User: How does this antibody Fv sit on its target, a bacterial thioredoxin-like fold domain-containing protein?

Target: MEIKVLGTGCPKCKALEKITREVVEESNLNATISKVEDIVEIMKFNVMTTPALVVDGKVVLKGRVPSNDELKEILTKKVFML

Starting design: VH: EVQLQESGPSLVKPSQTLSLTCSVTGDSITRDNYSWIRKFPGNKLEYMGYIEADGNAHYHPSLKSRISITRDTSKNQHYLQLSSVTTEDTATYYCANEGLQYWGEGTLVTVSA VL: DIVLTQSPATLSVTPGDSVSLSCRASQSVSGYLHWYQQKSHESPRLLIKYALAPDSGIPSRFSGSGSGTDFTLSINSVETEDFGMYFCQQNKSDLHTFGGGTKLEIK

Modelled complex:
């Protein structure tokens, strides 16, 4: 599972990254987490709102920081979330 | 394709509450964040606030005491309420997604006695 | 608040002229600066994303440049359909803001 956190290090961006690492660890997911701060790379996902979370190339969340439980559901159940 | 349409009264009296509806077609409103923007006479734009996909709303500080943005997911609609209006609230009101990629047609609201 | 200052307020040109519109931010927006066009009786239209990237279907005569606090929208060889209002907008912060606009009008 490849997870990308899009954004330039704003407070919400840092919070999203932190909770994503926590949920991956708590759920024992085999995932690689990376940050994408380069505007050119961010715009390839056609996202105009940051932070955003990309899982295996799909934008699953944008413009907010979810609860731990919501993010766990997104990452563990692979439910179609938009 | 996603389409947005504003609706509501075109004339509101001072001190009343301005209430507008944004109807969204072509996708579920639970899949994006949505904004209200207004354009004053003289072509000035003001970002009023937005509502997140989970229902949490965020407002411009200058409007915080008078504004409410809500939604009804069963109707696929967002709502703007602006209380205690004055003639200075006369504007064209738009809804859009938070990324401002999709805009409604806009609706002119005039506040006058 | 991040204040966006657009200049000039009005730009009068003849079709075929090339023009530049300025947007200055009161603090860095890092490239989270977008350009919109609004013609009479229409809704705003996204032109340039992230200071630099034209949106889909935007004519090649439109281009953006700049970063940080100083941004420019350039129109090479203005056409008659280009007259109208131009706004910059930032979404670096949760409190999104617009510039005051530049009116592009026929001379």
């Amino acid at each position: 599972m490849e997870i990308k956190v899009l954004g330039t290090g704003c407070p919400k961006c840092k919070a999203l990254e932190k909770i994503t690492r926590e949920v991956v660890e708590e759920s024992n997911l085999n995932a690689t987490i990376s940050k994408v701060e380069d505007i050119v790379e961010i715009m390839k996902f056609n996202v105009m709102t940051t932070p955003a979370l990309v899982v295996d190339g799909k934008v699953v969340l944008k413009g907010r920081v979810p609860s731990n439980d919501e993010l766990k559901e997104i990452l563990t159940k692979k439910v179609f979330m938009l | 394709e996603v389409q947005l349409q504003e609706s509501g009264p075109s004339l509101v009296k001072p001190s009343q509450t301005l209430s507008l509806t944004c109807s969204v077609t072509g996708d579920s409103i639970t899949r994006d964040n949505y904004s209200w923007i207004r354009k004053f006479p003289g072509n000035k734009l003001e970002y009023m606030g937005y509502i997140e996909a989970d229902g949490n709303a965020h407002y411009h500080p200058s409007l915080k005491s008078r504004i409410s943005i809500t939604r009804d997911t069963s109707k696929n609609q967002h709502y703007l309420q602006l209380s205690s209006v004055t003639t200075e609230d006369t504007a064209t009101y738009y809804c859009a997604n938070e990324g401002l990629q999709y805009w409604g047609e806009g609706t002119l609201v005039t506040v006058s006695a | 608040d991040i204040v966006l200052t657009q200049s000039p307020a009005t730009l009068s040109v003849t079709p075929g002229d090339s023009v530049s519109l300025s947007c200055r931010a009161s603090q860095s927006v890092s490239g989270y600066l977008h350009w919109y066009q609004q013609k009479s009786h229409e809704s705003p239209r996204l032109l340039i994303k992230y200071a630099l990237a034209p949106d889909s279907g935007i004519p090649s005569r439109f281009s953006g440049s700049g970063s940080g606090t100083d941004f420019t929208l350039s129109i090479n060889s203005v056409e008659t359909e280009d007259f109208g209002m131009y706004f910059c907008q930032q979404n670096k912060s949760d409190l999104h803001t617009f510039g005051g606009g530049t009116k592009l009008e026929i001379k």

Model: All structures and outcomes here are computed rather than measured. Numbering is sequential along each chain.

Target M48 lies against heavy-chain Q101 and light-chain H34, L46, K49 and Y50, with Y50 also covering target I39 and M43. Heavy-chain D32 and D54 form salt bridges with target K62 and R64 respectively, while heavy-chain E52 and light-chain D94 pair with target K12. Each variant is compared with the parent, the best design so far.

User: Does heavy-chain T30V+R31S+A53I gain affinity?

Model: No, it reduces predicted affinity. In the parent, heavy-chain R31 rests on target L82, while T30 and A53 graze target L82 and R64 respectively. The variant has no reliable pose, so the contacts cannot explain the loss.

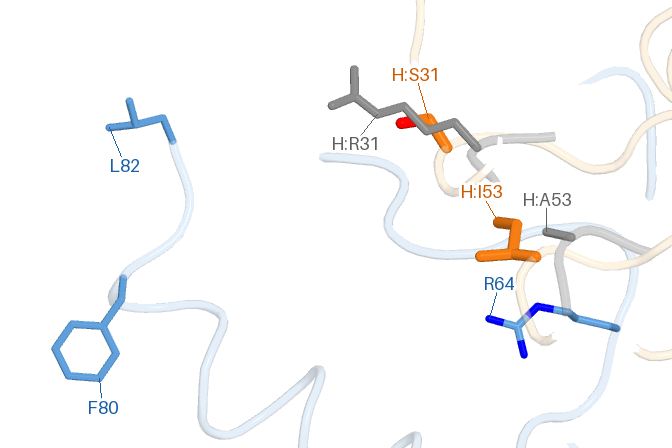
Heavy-chain R31S+A53I near target R64 and L82, with old side chains gray, new ones orange and target residues blue. Here and below, any dashes link polar atoms that lie close in one sampled model; the text goes by what most predictions agree on, which may be fewer bonds.

User: Does heavy-chain Y50L with light-chain Y32Q hurt binding?

Model: No, predicted binding is essentially unchanged. Heavy-chain position 50 loses a marginal contact with target K12. Light-chain Q32 trades the ring's packing on target T8 and T50 for a hydrogen bond to T8, and heavy-chain E98 gains contact with target T49. These changes may balance out, and the parent stays.

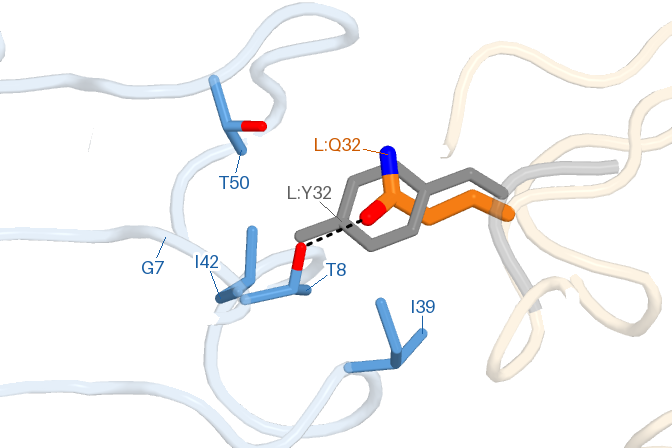
Light-chain Y32Q near target T8 and T50.

User: Give a verdict on heavy-chain R31I+D32E: tighter, looser or the same?

Model: Tighter, as modelled, and this becomes the parent. Heavy-chain position 31 leaves target L82 to pack on V60 and form a backbone-to-backbone hydrogen bond with K62. Branched, hydrophobic isoleucine plausibly suits this target strand, though neither edit is isolated. Heavy-chain E32 keeps the salt bridge to target K62.

Target R64 also changes partners, losing heavy-chain E52 and D54 but gaining packing from A53 and a hydrogen bond from the T30 backbone.

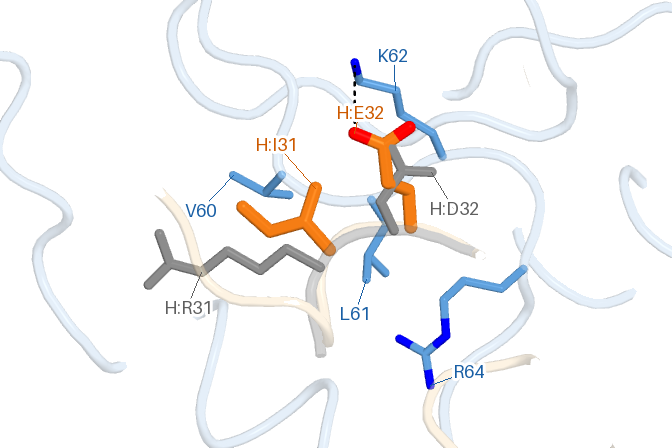
Heavy-chain R31I+D32E near target V60, K62 and R64, with the old binder laid onto the new pose.

User: Is heavy-chain E32S+E52W a stronger binder than the parent?

Model: No, it is predicted to be far weaker. The parent's glutamates pair with target K62 and K12. Removing both charges and adding a bulky ring could be costly, but the variant's placement is too uncertain to confirm this.

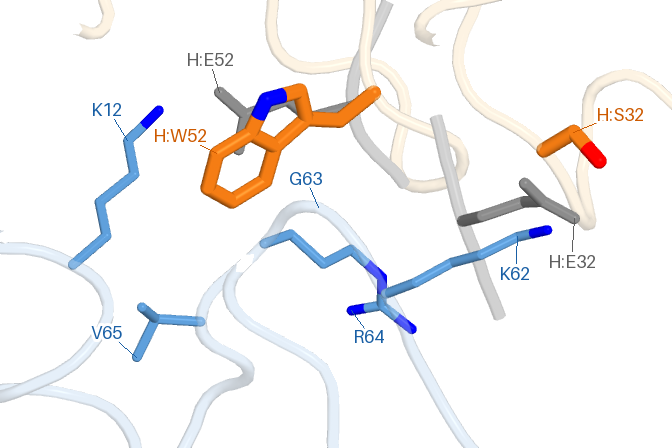
Heavy-chain E32S+E52W near target K12, K62 and R64.

User: Does heavy-chain I31N+E98Y improve affinity?

Model: No, predicted affinity falls sharply. In the parent, heavy-chain I31 sits on target V60 and heavy-chain E98 on target T49. Asparagine may be too polar for the first spot, or tyrosine too large for the second. No dependable pose settles it.

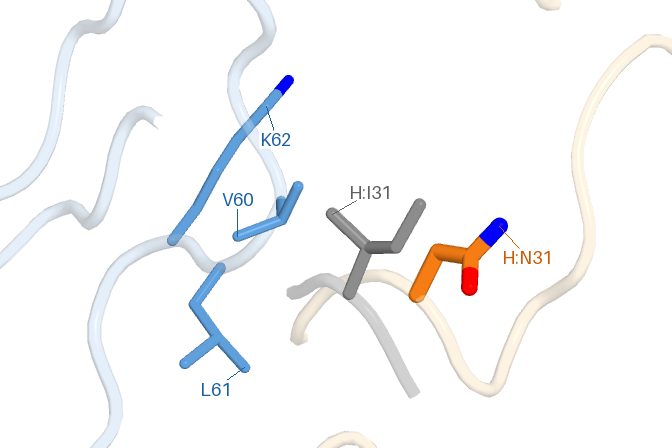
Heavy-chain I31N near target V60, L61 and K62.

User: Does heavy-chain I31E+E32D hurt binding?

Model: Yes, it hurts modelled binding. Heavy-chain D32 retains the salt bridge, but E31 only brushes target K62, without isoleucine's packing or backbone hydrogen bond. Heavy-chain T30 also loses its bond to target R64, although light-chain D94 gains a bridge to target K12. A charge beside hydrophobic target V60 is probably a poor match.

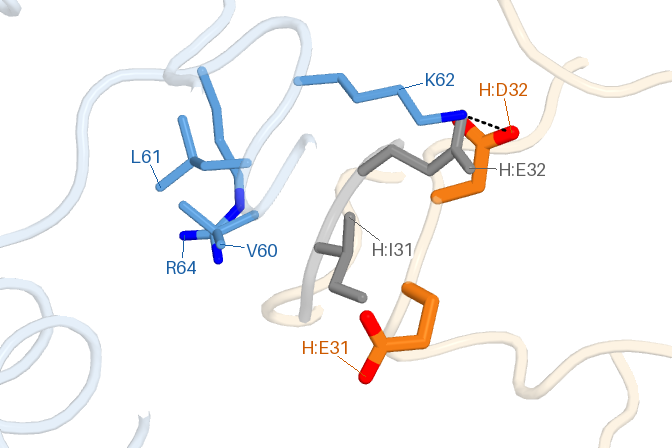
Heavy-chain I31E+E32D near target V60, K62 and R64.

User: Is heavy-chain E32D with light-chain K92F+D94N tighter, looser or the same?

Model: About the same in the prediction, so the parent stays. Either acid at heavy-chain 32 reaches target K62, which points to I31E as the previous variant's likelier problem. Light-chain K92 and D94 have no persistent target contact in this parent. F92 adds none, and N94 merely grazes target K12.

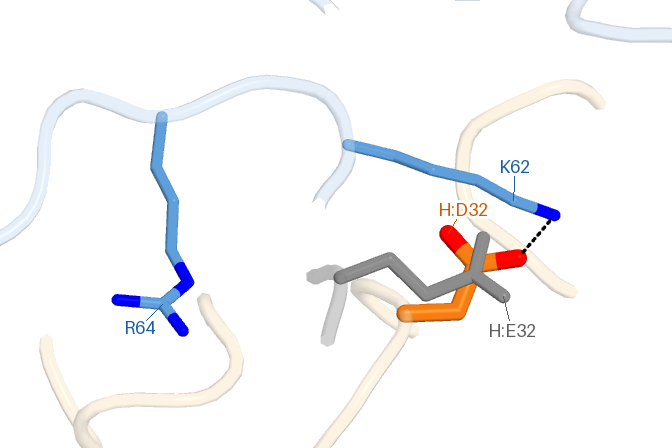
Heavy-chain E32D near target K62 and R64.

User: Is heavy-chain E32T with light-chain K49E stronger than the parent?

Model: No, it is expected to be much weaker. Threonine cannot form the salt bridge to target K62. The other edit reverses the charge of a framework lysine that hydrogen-bonds to target N46 and lies against M48. Either could matter, as the variant cannot be placed reliably.

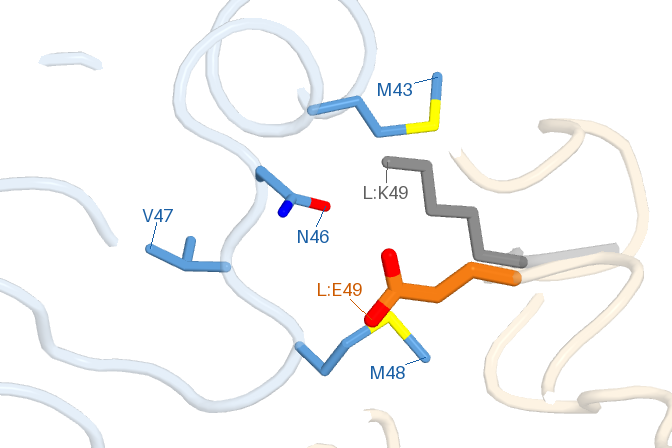
Light-chain K49E near target N46 and M48, with the variant laid onto the parent's pose.

User: Does heavy-chain T30N+G99V gain affinity?

Model: No, computed affinity drops greatly. The parent's heavy-chain T30 bonds to target R64 through its backbone, and heavy-chain G99 skims target M48 and T49. Valine may crowd that space or restrict the loop's shape, but the new contacts are unresolved.

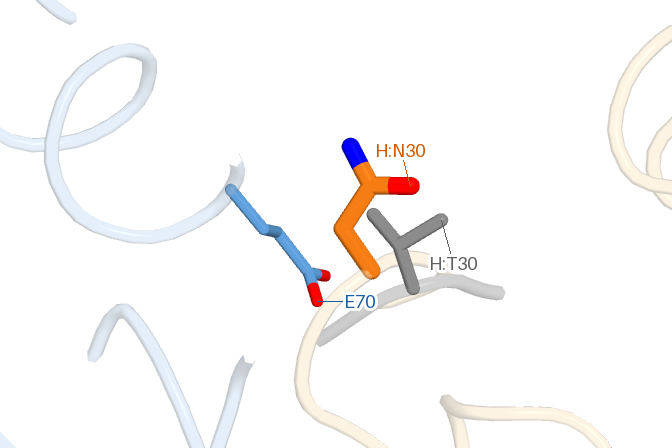
Heavy-chain T30N near target E70, with the variant laid onto the parent's pose.

User: Does heavy-chain A53T with light-chain Y50F+N91D hurt binding?

Model: Yes, predicted binding suffers badly. In the parent, heavy-chain A53 touches target R64, while light-chain Y50 and N91 hydrogen-bond to the target backbone at V47 and M48 respectively. Phenylalanine lacks the hydroxyl, and aspartate's side chain cannot donate a hydrogen bond. Without a trustworthy pose, these remain possible causes.

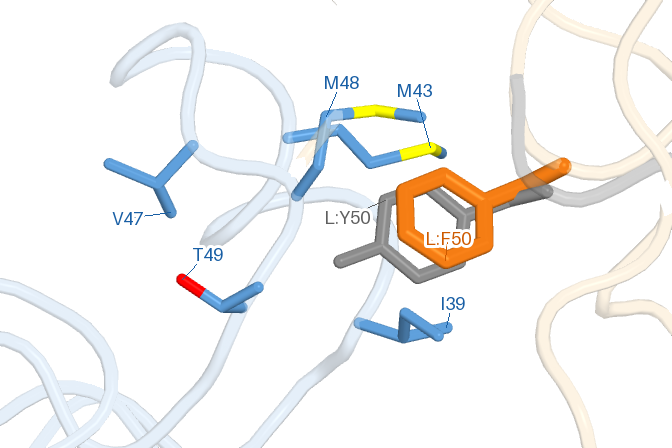
Light-chain Y50F near target I39, M43, V47 and M48.

User: What is the verdict on heavy-chain N33F+D54K+G99R?

Model: Far looser, by prediction. Phenylalanine cannot reproduce heavy-chain N33's hydrogen bond to the target G63 backbone. Lysine puts positive charge near target R64, and arginine adds bulk beside target M48 and T49. The variant's pose is uncertain, so no single cause stands out.

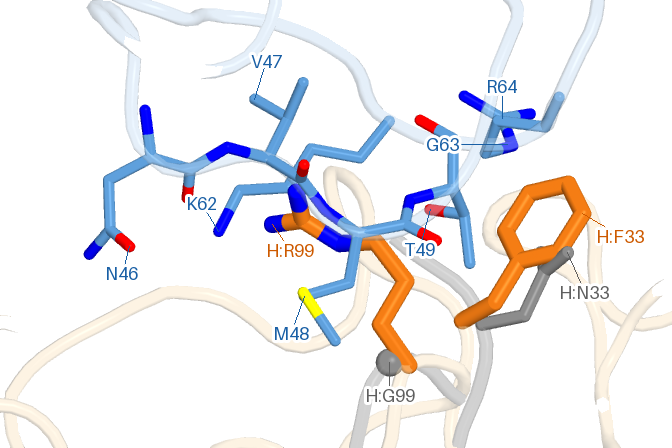
Heavy-chain N33F+G99R near target M48, T49 and G63, with the variant laid onto the parent's pose.

User: Is heavy-chain E32D+H58E+E98Q stronger than the parent?

Model: Yes, it is predicted to be far stronger and becomes the parent. On the heavy chain, D32 keeps the bridge to target K62, Q98 still rests on target T49, and position 58 still makes no lasting contact.

The gains lie elsewhere. Heavy-chain E52 packs against target R64, the heavy-chain G99 backbone bonds to target T49, and heavy-chain Y102 bonds to target N46. Light-chain K49 and Y50 lose their hydrogen bonds. Neutralizing heavy-chain 98 may help its loop settle, but the credit belongs to the edits together.

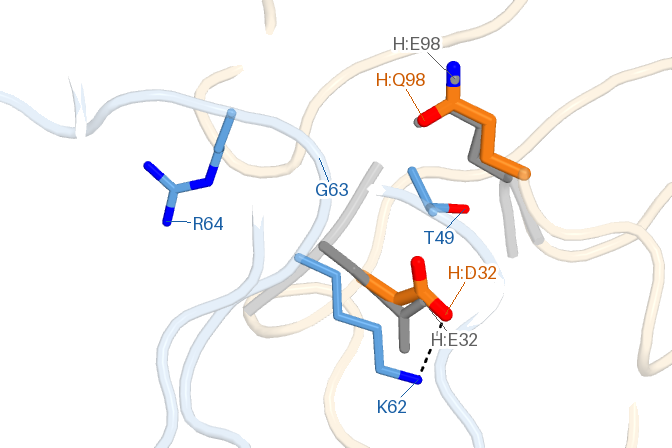
Heavy-chain E32D+E98Q near target T49, K62 and R64.

User: Does light-chain Y32S+S93T gain affinity?

Model: Yes, predicted affinity improves, and both edits carry forward. Light-chain position 32 loses its hydrogen bond to target T8, position 93 has no stable contact before or after, and light-chain L46 leaves target M48. These contacts do not explain the gain.

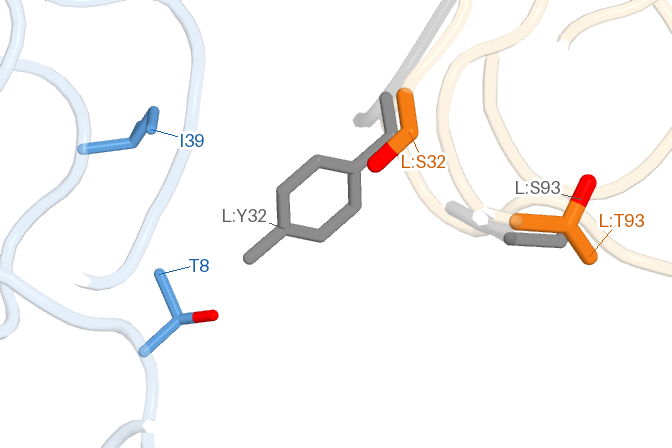
Light-chain Y32S+S93T near target T8 and I39.

User: Does light-chain Y50R+D94Y hurt binding?

Model: Yes, modelled binding is much worse. Light-chain R50 still reaches target I39 and M43 but loses M48. Light-chain Y94 gives up the parent's salt bridge to target K12 for packing on K12 and T49 and a hydrogen bond to the T50 backbone. Those additions may not offset a lost ion pair and a charge on a hydrophobic patch.

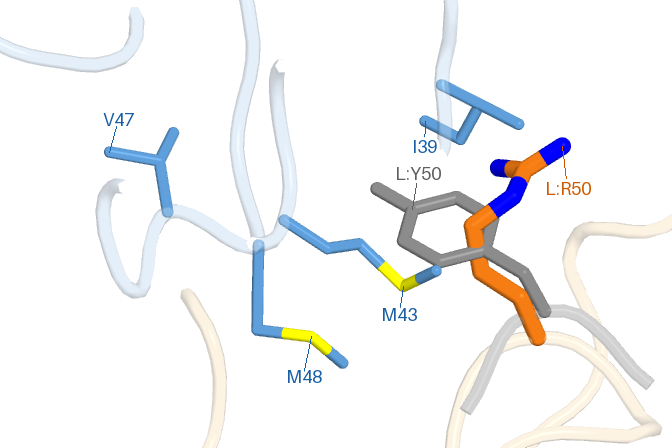
Light-chain Y50R near target I39, M43 and M48.

User: Is heavy-chain D32W+N33D with light-chain H34M tighter, looser or the same?

Model: Much looser, as computed. The edits replace residues that salt-bridge to target K62, hydrogen-bond to the target G63 backbone and pack against target M48. Disturbing any of these could contribute, but no credible pose emerges.

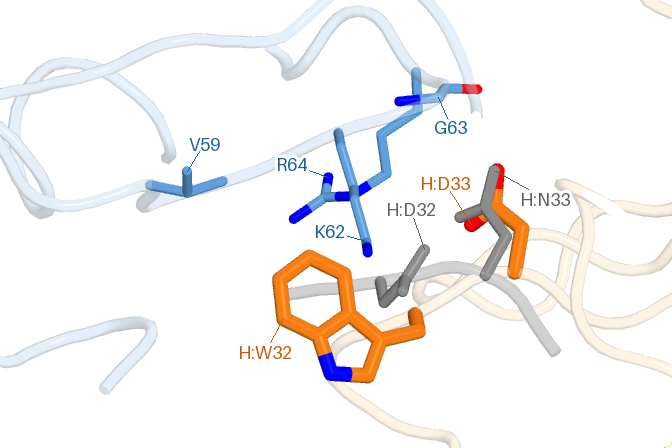
Heavy-chain D32W+N33D near target K62, G63 and R64.

User: Which design comes out best, and what does this target want?

Model: The best carries heavy-chain R31I+H58E+E98Q and light-chain Y32S+S93T, with heavy-chain 32 back at aspartate. It is predicted to bind far better than the start, with a confidently modelled interface.

Final design: VH: EVQLQESGPSLVKPSQTLSLTCSVTGDSITIDNYSWIRKFPGNKLEYMGYIEADGNAEYHPSLKSRISITRDTSKNQHYLQLSSVTTEDTATYYCANQGLQYWGEGTLVTVSA VL: DIVLTQSPATLSVTPGDSVSLSCRASQSVSGSLHWYQQKSHESPRLLIKYALAPDSGIPSRFSGSGSGTDFTLSINSVETEDFGMYFCQQNKTDLHTFGGGTKLEIK

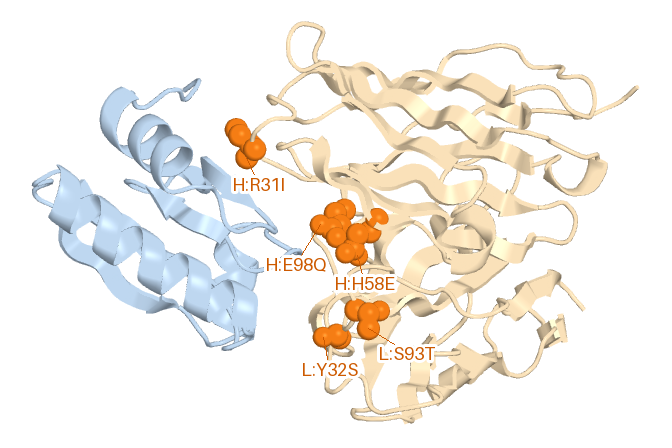
The final complex, with the target pale blue, the binder pale orange and side chains that differ from the start as orange spheres.

Along target V60 to R64, the predictions favor hydrophobic isoleucine at heavy-chain 31, either acid at 32 and hydrogen-bonding asparagine at 33. Heavy-chain E52 and light-chain D94 meet target K12, though the latter is replaced in one variant without net loss.

Around target I39, M43 and M48, they favor aromatic light-chain Y50, supported by H34, K49 and N91. Heavy-chain G99, Q101 and Y102 supply hydrogen bonds to target T49 and N46, alongside neutral heavy-chain Q98. Light-chain 32 needs no ring.

Because the edits come in groups, the warnings are inferences: avoid removing the heavy-chain acids at 32 and 52, making heavy-chain 31 polar, enlarging heavy-chain G99, or adding or reversing charges beside target M48.